Side-chain swaps in a minibinder against an AbiEii/AbiGii family protein

The target is a Myxococcota nucleotidyl transferase of the AbiEii/AbiGii toxin family, possibly a single domain of the full protein. Its site combines exposed strand edges with hydrophobic and charged side chains on nearby helices and loops. The binder has 74 residues and meets this surface with two helices, two strands and their loops. All structures and effects described here come from computation, not experiment.

Target sequence: MIGAYALAAHHYVRATADLDLAAVTSLPDLQQLKNVIEEHGYRAKLNFPDEADPLGGVLAIWVREDEDGDPIEPVEIVNFLNPYRPRKTPASDAIRRAIPLLEKPALRYVQLADLIAMKLDAGGPADVVDVMRLLEKNPTADREEIRATCKRYGFDIIDTLIAEAS

Starting binder sequence: MDFDYDDLSEDEAEDILADLIEAGPDDLEDFLRSFYLMRRIAEGNEDQVIVVTLKIPGDPSKSITFYYAPRSSR

In silico complex, binder last:
Amino acid sequence: MIGAYALAAHHYVRATADLDLAAVTSLPDLQQLKNVIEEHGYRAKLNFPDEADPLGGVLAIWVREDEDGDPIEPVEIVNFLNPYRPRKTPASDAIRRAIPLLEKPALRYVQLADLIAMKLDAGGPADVVDVMRLLEKNPTADREEIRATCKRYGFDIIDTLIAEAS
Amino acid sequence: MDFDYDDLSEDEAEDILADLIEAGPDDLEDFLRSFYLMRRIAEGNEDQVIVVTLKIPGDPSKSITFYYAPRSSR
Repeated sequence: MIGAYALAAHHYVRATADLDLAAVTSLPDLQQLKNVIEEHGYRAKLNFPDEADPLGGVLAIWVREDEDGDPIEPVEIVNFLNPYRPRKTPASDAIRRAIPLLEKPALRYVQLADLIAMKLDAGGPADVVDVMRLLEKNPTADREEIRATCKRYGFDIIDTLIAEAS
Repeated sequence: MDFDYDDLSEDEAEDILADLIEAGPDDLEDFLRSFYLMRRIAEGNEDQVIVVTLKIPGDPSKSITFYYAPRSSR
């Protein structure tokens, strides 16, 4: 799973090999961030999107070094705003709707309904299991808000999952 | 610069990150430190996604919002 075969899939391989630090931003802003990082002496690489990509670019930043002074595992910023695929996404709405915690208002957290929609957008078997667990752990959550949020993106499976979690 | 936060609890990393964001990261190293603190938080809590907005260093008119993407847990 190496080399040219992985070019179109390398975003998935890189994004799934480590924790996925994500952004929803314009490509020019991502380019500007790359420029600032490089001006400060860090190695960075921006992989540009095309119409075939599910992502809007990936910026890798080599910050840490091993004992020999060689760069190790980069920070990879995965951008989910693909300029060739205009539409609302669960992630962009989740970010906009995120709420501050009263004790730590500088930090915002994604609301449960938006988190569920984000997992259904990812759509793997493990994500579906996570949605079931979230529903079971939150029996007092507003189930109608969860339905409405998920159905906005066409995730009608939410009706089945809510019924199963009951 | 040491970006190793393995010794921090999730709560400690949250407190440090909140203070850093409130103060406003002054330079690129603080900007990068935010990512490692967010990673430590994400490693400790699979059911929560934190969202942080940071100004691009050197261009305070622009901000980027970051989060760790949801992952399956085990």

Every swap is in the binder, and target residues are labelled as such. Each mutant is built on and compared with the working design, the best one so far, which begins as the starting binder.

1. P57K and I64N replace a loop proline resting on target V36 and a second-strand isoleucine lying against target T25. The pair is predicted to destabilize the complex greatly. Neither new residue holds a steady contact, and the binder shifts position. Losing nonpolar contacts, along with proline's restraint on the loop, probably unseats this region.

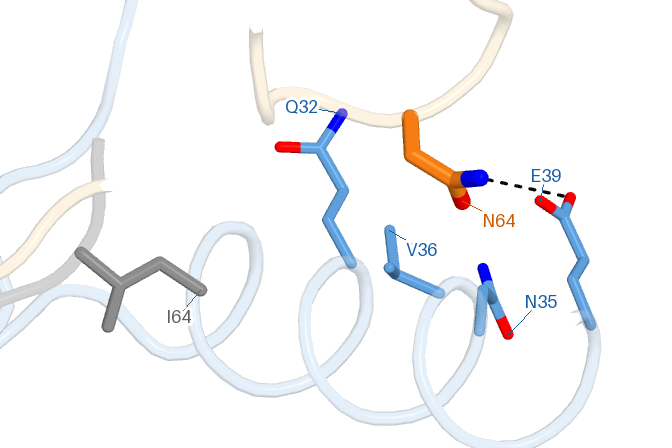
I64N, with the old binder overlaid on the new pose near target Q32, N35, V36 and E39; old side chains are gray, new ones orange and target residues blue. Throughout, dashed lines are the polar contacts of just the one model drawn; some don't hold up in repeat predictions, and the text doesn't count them.

2. D15R reverses a first-helix charge that pairs with target K104, while Y68R replaces a second-strand ring lying on target L19, D20 and L21. Predicted binding is weaker. R15 still touches target K104 but forms no salt bridge, and R68 contacts target L21 and hydrogen-bonds to the target D20 backbone. That bond apparently cannot offset the lost ring, the lost charge pair, or both.

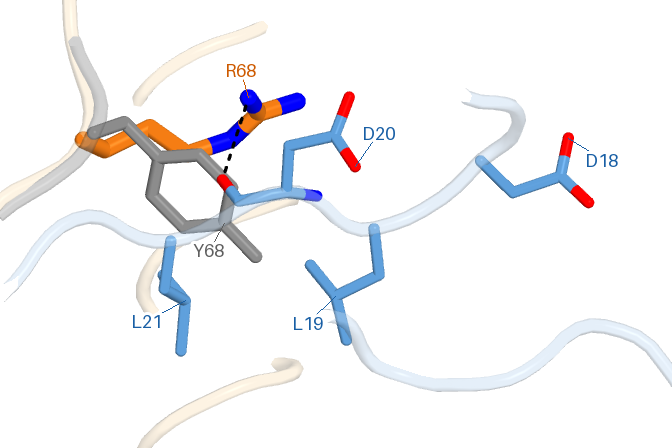
Y68R beside target D18, L19, D20 and L21.

3. In the second helix, L28 nestles against target I37, H40 and Y42; loop residue Q48 touches target Y109. With L28Y and Q48N, the complex is predicted to be less stable. Y28 keeps target I37 and Y42 but loses H40, and the shorter N48 only grazes target Y109. A rigid ring may fit this patch less well than leucine, though either swap could be responsible.

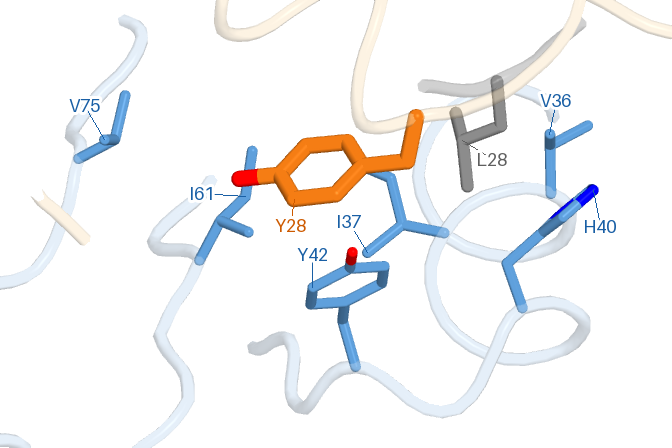
L28Y among target V36, I37, H40, Y42, I61 and V75.

4. V49Y alters a loop residue that meets target V110 through both side chain and backbone, and P57V replaces the proline on target V36. Predicted binding is much weaker. Y49 retains the backbone hydrogen bond and also reaches target L115 and M118, whereas V57 scarcely meets target V36. As in mutant 1, removing the proline is a plausible cause, but it is not tested alone.

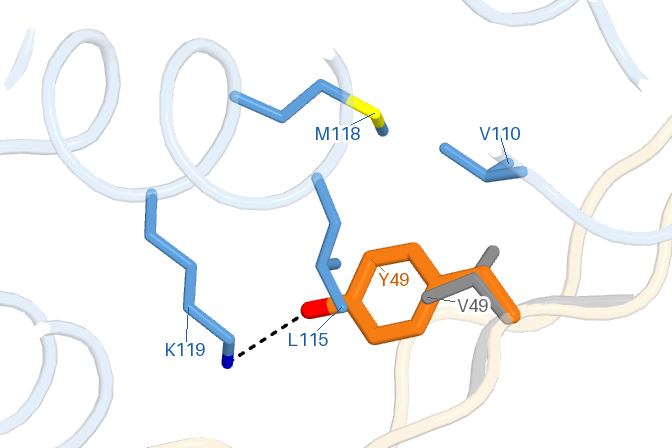
V49Y near target V110, L115, M118 and K119.

5. Y36Q removes a second-helix ring from target V63, R64 and V75, and F66V removes a second-strand ring from target L21, A23 and I77. Predicted binding is essentially unchanged. Q36 has no lasting contact, and V66 keeps only target L21. The contacts do not explain why so much packing can be spared.

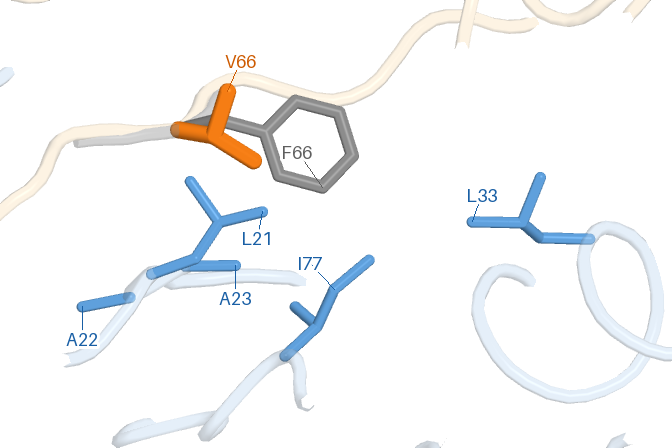
F66V with target L21, A22, A23, L33 and I77.

6. E14Y replaces a first-helix glutamate that pairs with target K104 and touches target L107. It comes with E46F, at a loop position just brushing target R133. The predicted stability of the complex holds level. Y14 lies against target L101 and K104, while F46 spreads over target D130, R133, L134 and K137 and gains a backbone hydrogen bond to target K119. The added packing may balance the lost salt bridges from binder positions 14 and 47 to target K104 and R133, respectively.

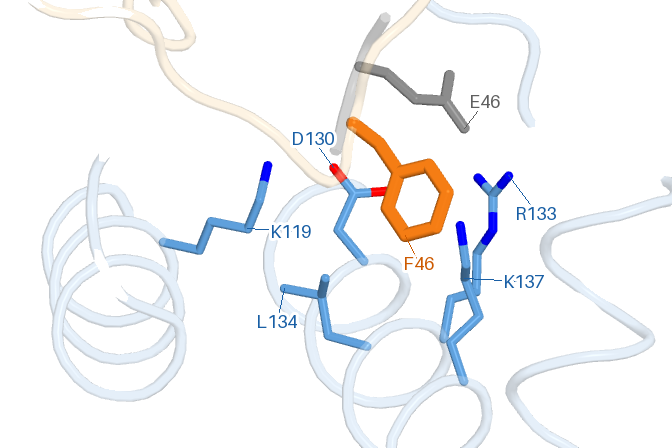
E46F beside target K119, D130, R133, L134 and K137.

7. Q48I and I56R change loop residues that touch target Y109 and target D29 and Q32, respectively. This mutant is predicted to destabilize the complex severely. I48 stays on target Y109, and R56 forms a salt bridge with target D29 and a hydrogen bond with target Q32. However, the binder moves and its K62 loses target D29. Arginine may therefore displace an existing partner while giving up isoleucine's compact fit.

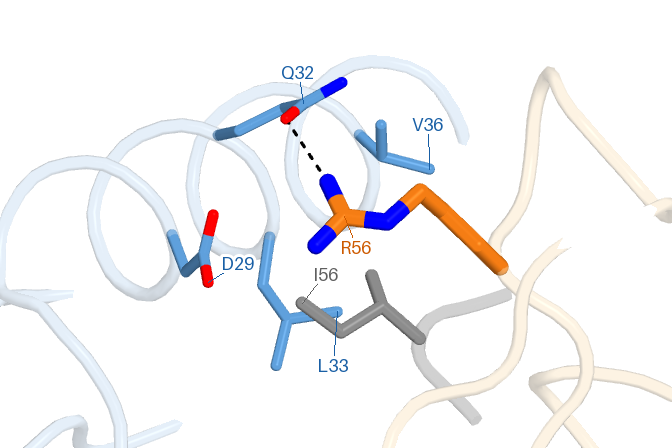
I56R facing target D29, Q32, L33 and V36.

8. L32K puts a charge in the second helix, where leucine contacts target Y42, I61 and V63. F66L shrinks the residue on target L21, A23 and I77. There is little difference in predicted binding. K32 keeps target V63 but lies near the like-charged target R64, and L66 retains target L21 and I77. Leucine seems an adequate substitute for the ring; the tolerance of lysine is not evident from its contacts.

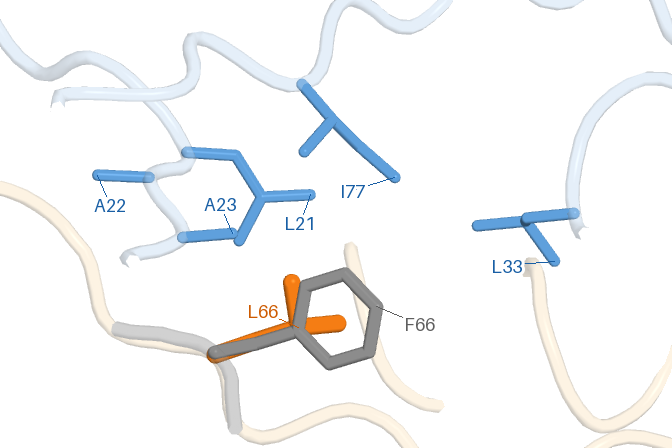
F66L against target L21, A22, A23, L33 and I77.

9. Loop residue D47 forms salt bridges with target R133 and K137 and touches target L134, while R71, in the final loop, skims target L19. Swapping them to give D47K and R71Q weakens predicted binding. K47 has no steady partner, and Q71 only brushes target R14 and D20. The charge reversal is the likelier cause, since lysine would be repelled by the basic patch that attracts aspartate.

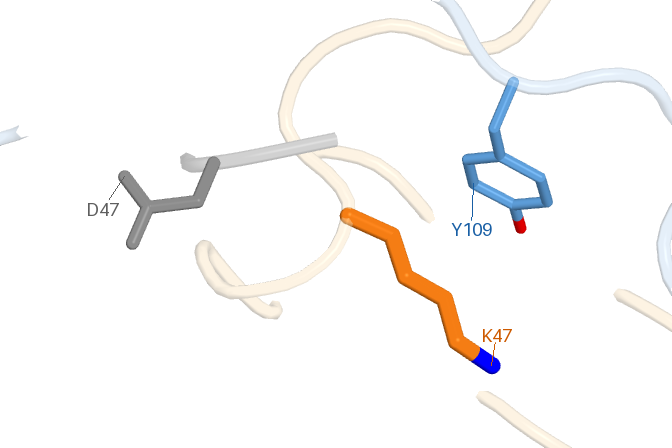
D47K, with the old binder overlaid on the new pose and target Y109 drawn.

10. T65D alters a second-strand residue touching target I95. A69L enlarges a residue just past that strand, whose backbone hydrogen-bonds to target D20. Together they are predicted to stabilize the complex. D65 keeps target I95 and adds a salt bridge to target R108, while L69 preserves the backbone bond and covers target D20, L21, A22 and V78. Charge pairing and extra buried surface could each contribute. The mutant becomes the working design.

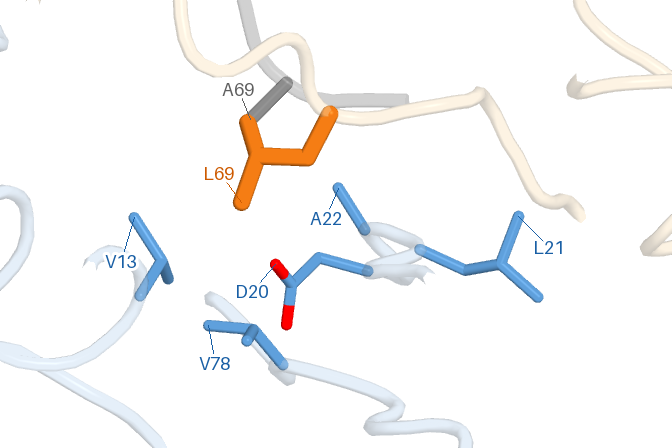
A69L alongside target V13, D20, L21, A22 and V78.

11. V49R replaces the valine on target V110. Y67M replaces a second-strand tyrosine that is backbone-bonded to target A22 and contacts target A22, A91, I95 and M118. Predicted binding is stronger. Both backbone bonds persist, R49 extends to target L115, and M67 trades target A91 for V110. Flexible chains may fit this hydrophobic surface better, despite R49 lying near the positive target K119. Binder R74 also gains a salt bridge to target D20. Both swaps join T65D and A69L in the working design.

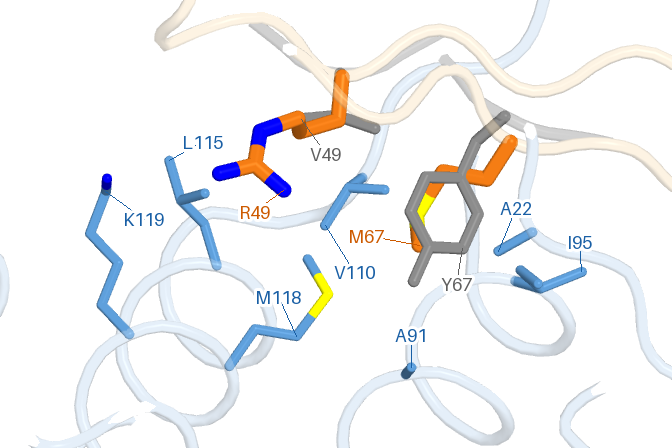
Y67M and V49R around target A22, A91, I95, V110, L115, M118 and K119.

12. D2Y changes an N-terminal residue with no steady target contact, and R71K changes one that now hydrogen-bonds to the target A17 backbone. The predicted effect is negligible. Y2 makes no lasting contact either, while K71 bonds to the backbone of target A17 and D18. Lysine appears able to take over arginine's role as a donor here.

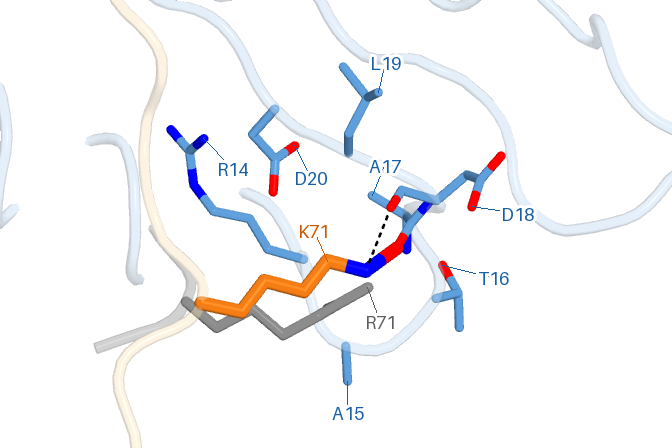
R71K next to target residues R14 through D20.

13. D2Y, again at the non-contacting position, is combined with E14K. In the working design, E14 pairs with target K104, touches target L107 and hydrogen-bonds to target Y109. Predicted binding stays about the same. Y2 remains free of the target, and K14 keeps only target L107. Consistent with mutant 6, this salt bridge seems to contribute little, perhaps because it is exposed to water.

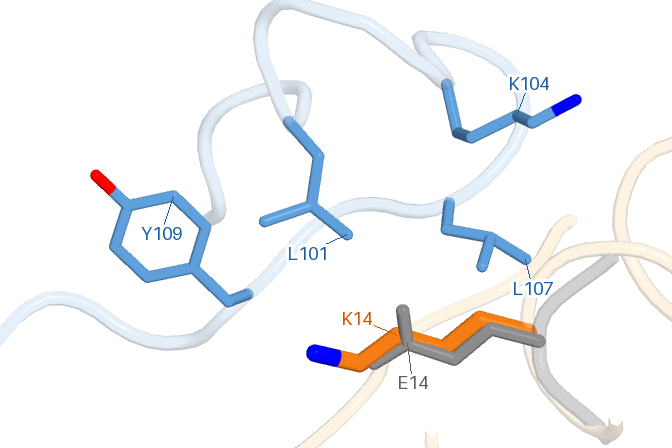
E14K near target L101, K104, L107 and Y109.

14. R71K, at the residue bonded to the target A17 backbone, is paired with S73E, at a tail position lacking a steady contact. The complex is predicted to be about as stable as before. K71 this time finds no lasting partner. E73 forms a salt bridge with target K119 but sits close to the acidic target D127, so attraction and repulsion may cancel.

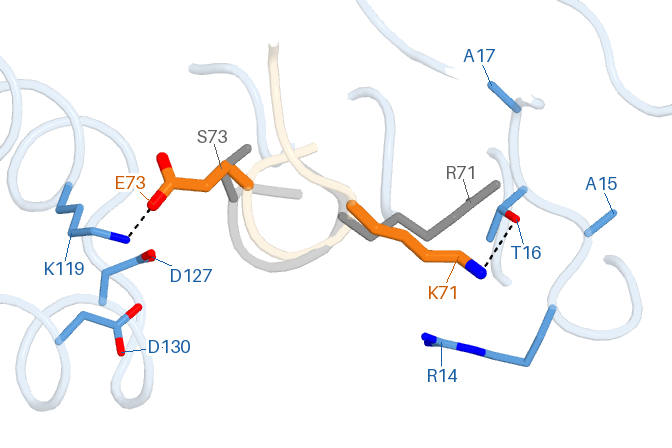
S73E and R71K with target R14, A15, T16, A17, K119, D127 and D130.

15. E14K again replaces the glutamate contacting target K104, L107 and Y109, while L32F enlarges a leucine now resting on target Y42 and V63. No clear change in binding is predicted. K14 touches target K104 and L107 without the polar bonds, and F32 adds target I37 and I61. Binder Y36 meanwhile loses target V63, so the ring may mostly redistribute packing.

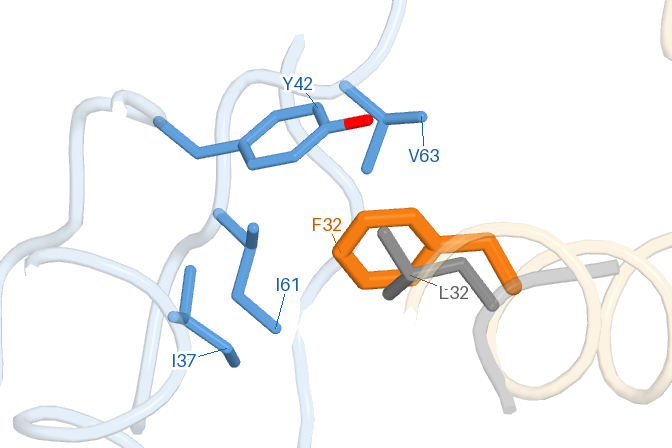
L32F among target I37, Y42, I61 and V63.

16. D4N neutralizes an N-terminal aspartate that grazes target R64, and S73E again replaces the non-contacting serine. Predicted binding is comparable to that of the working design. N4 has no steady contact, while E73 pairs with target K119, touches target A122 and again lies near target D127. This mixed-charge patch seems to offer glutamate little net benefit.

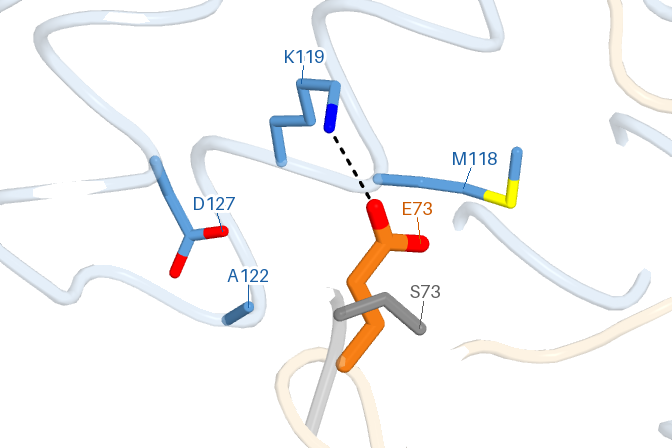
S73E beside target M118, K119, A122 and D127.

The best design overall is mutant 11. It carries V49R, T65D, Y67M and A69L, and its predicted binding is stronger than that of the starting binder.

Final binder sequence: MDFDYDDLSEDEAEDILADLIEAGPDDLEDFLRSFYLMRRIAEGNEDQRIVVTLKIPGDPSKSIDFMYLPRSSR

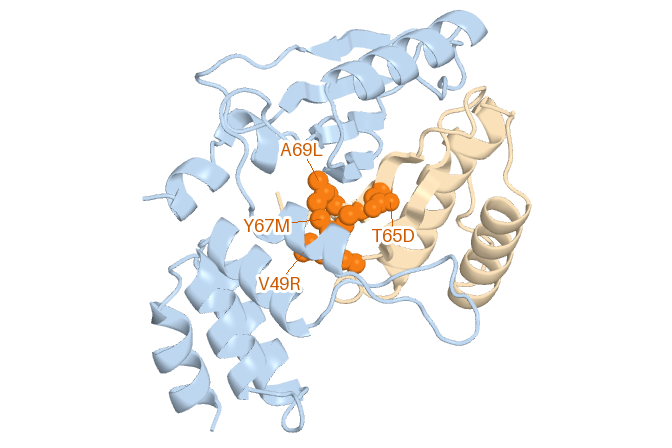
The whole final complex, with the target pale blue, the binder pale orange and side chains that differ from the start as orange spheres.

The predictions favor a binder whose backbone at positions 49, 51, 67 and 69 hydrogen-bonds to target V110, R108, A22 and D20, respectively. Around this frame they favor an acid at binder 65 facing target R108, leucine at 69 over target D20 to A22, and long, flexible side chains at 49 and 67 against target V110 and its hydrophobic neighbors. These preferences rest on paired swaps, so individual contributions remain unresolved.

They also favor keeping binder I56 and P57 against the target helix bearing D29, Q32 and V36, since every large predicted loss involves one of them. Binder D47 is best left acidic opposite target R133 and K137, and the evidence leans toward retaining binder D15, L28, Q48, I64 and Y68. Binder positions 14, 32, 36 and 66 tolerate the swaps tried, and changes near either terminus bring no clear gain. The predictions argue against reversing the charge at binder 47, disturbing the loop at 56 and 57, or adding a salt bridge that displaces an existing one or lands beside a like charge.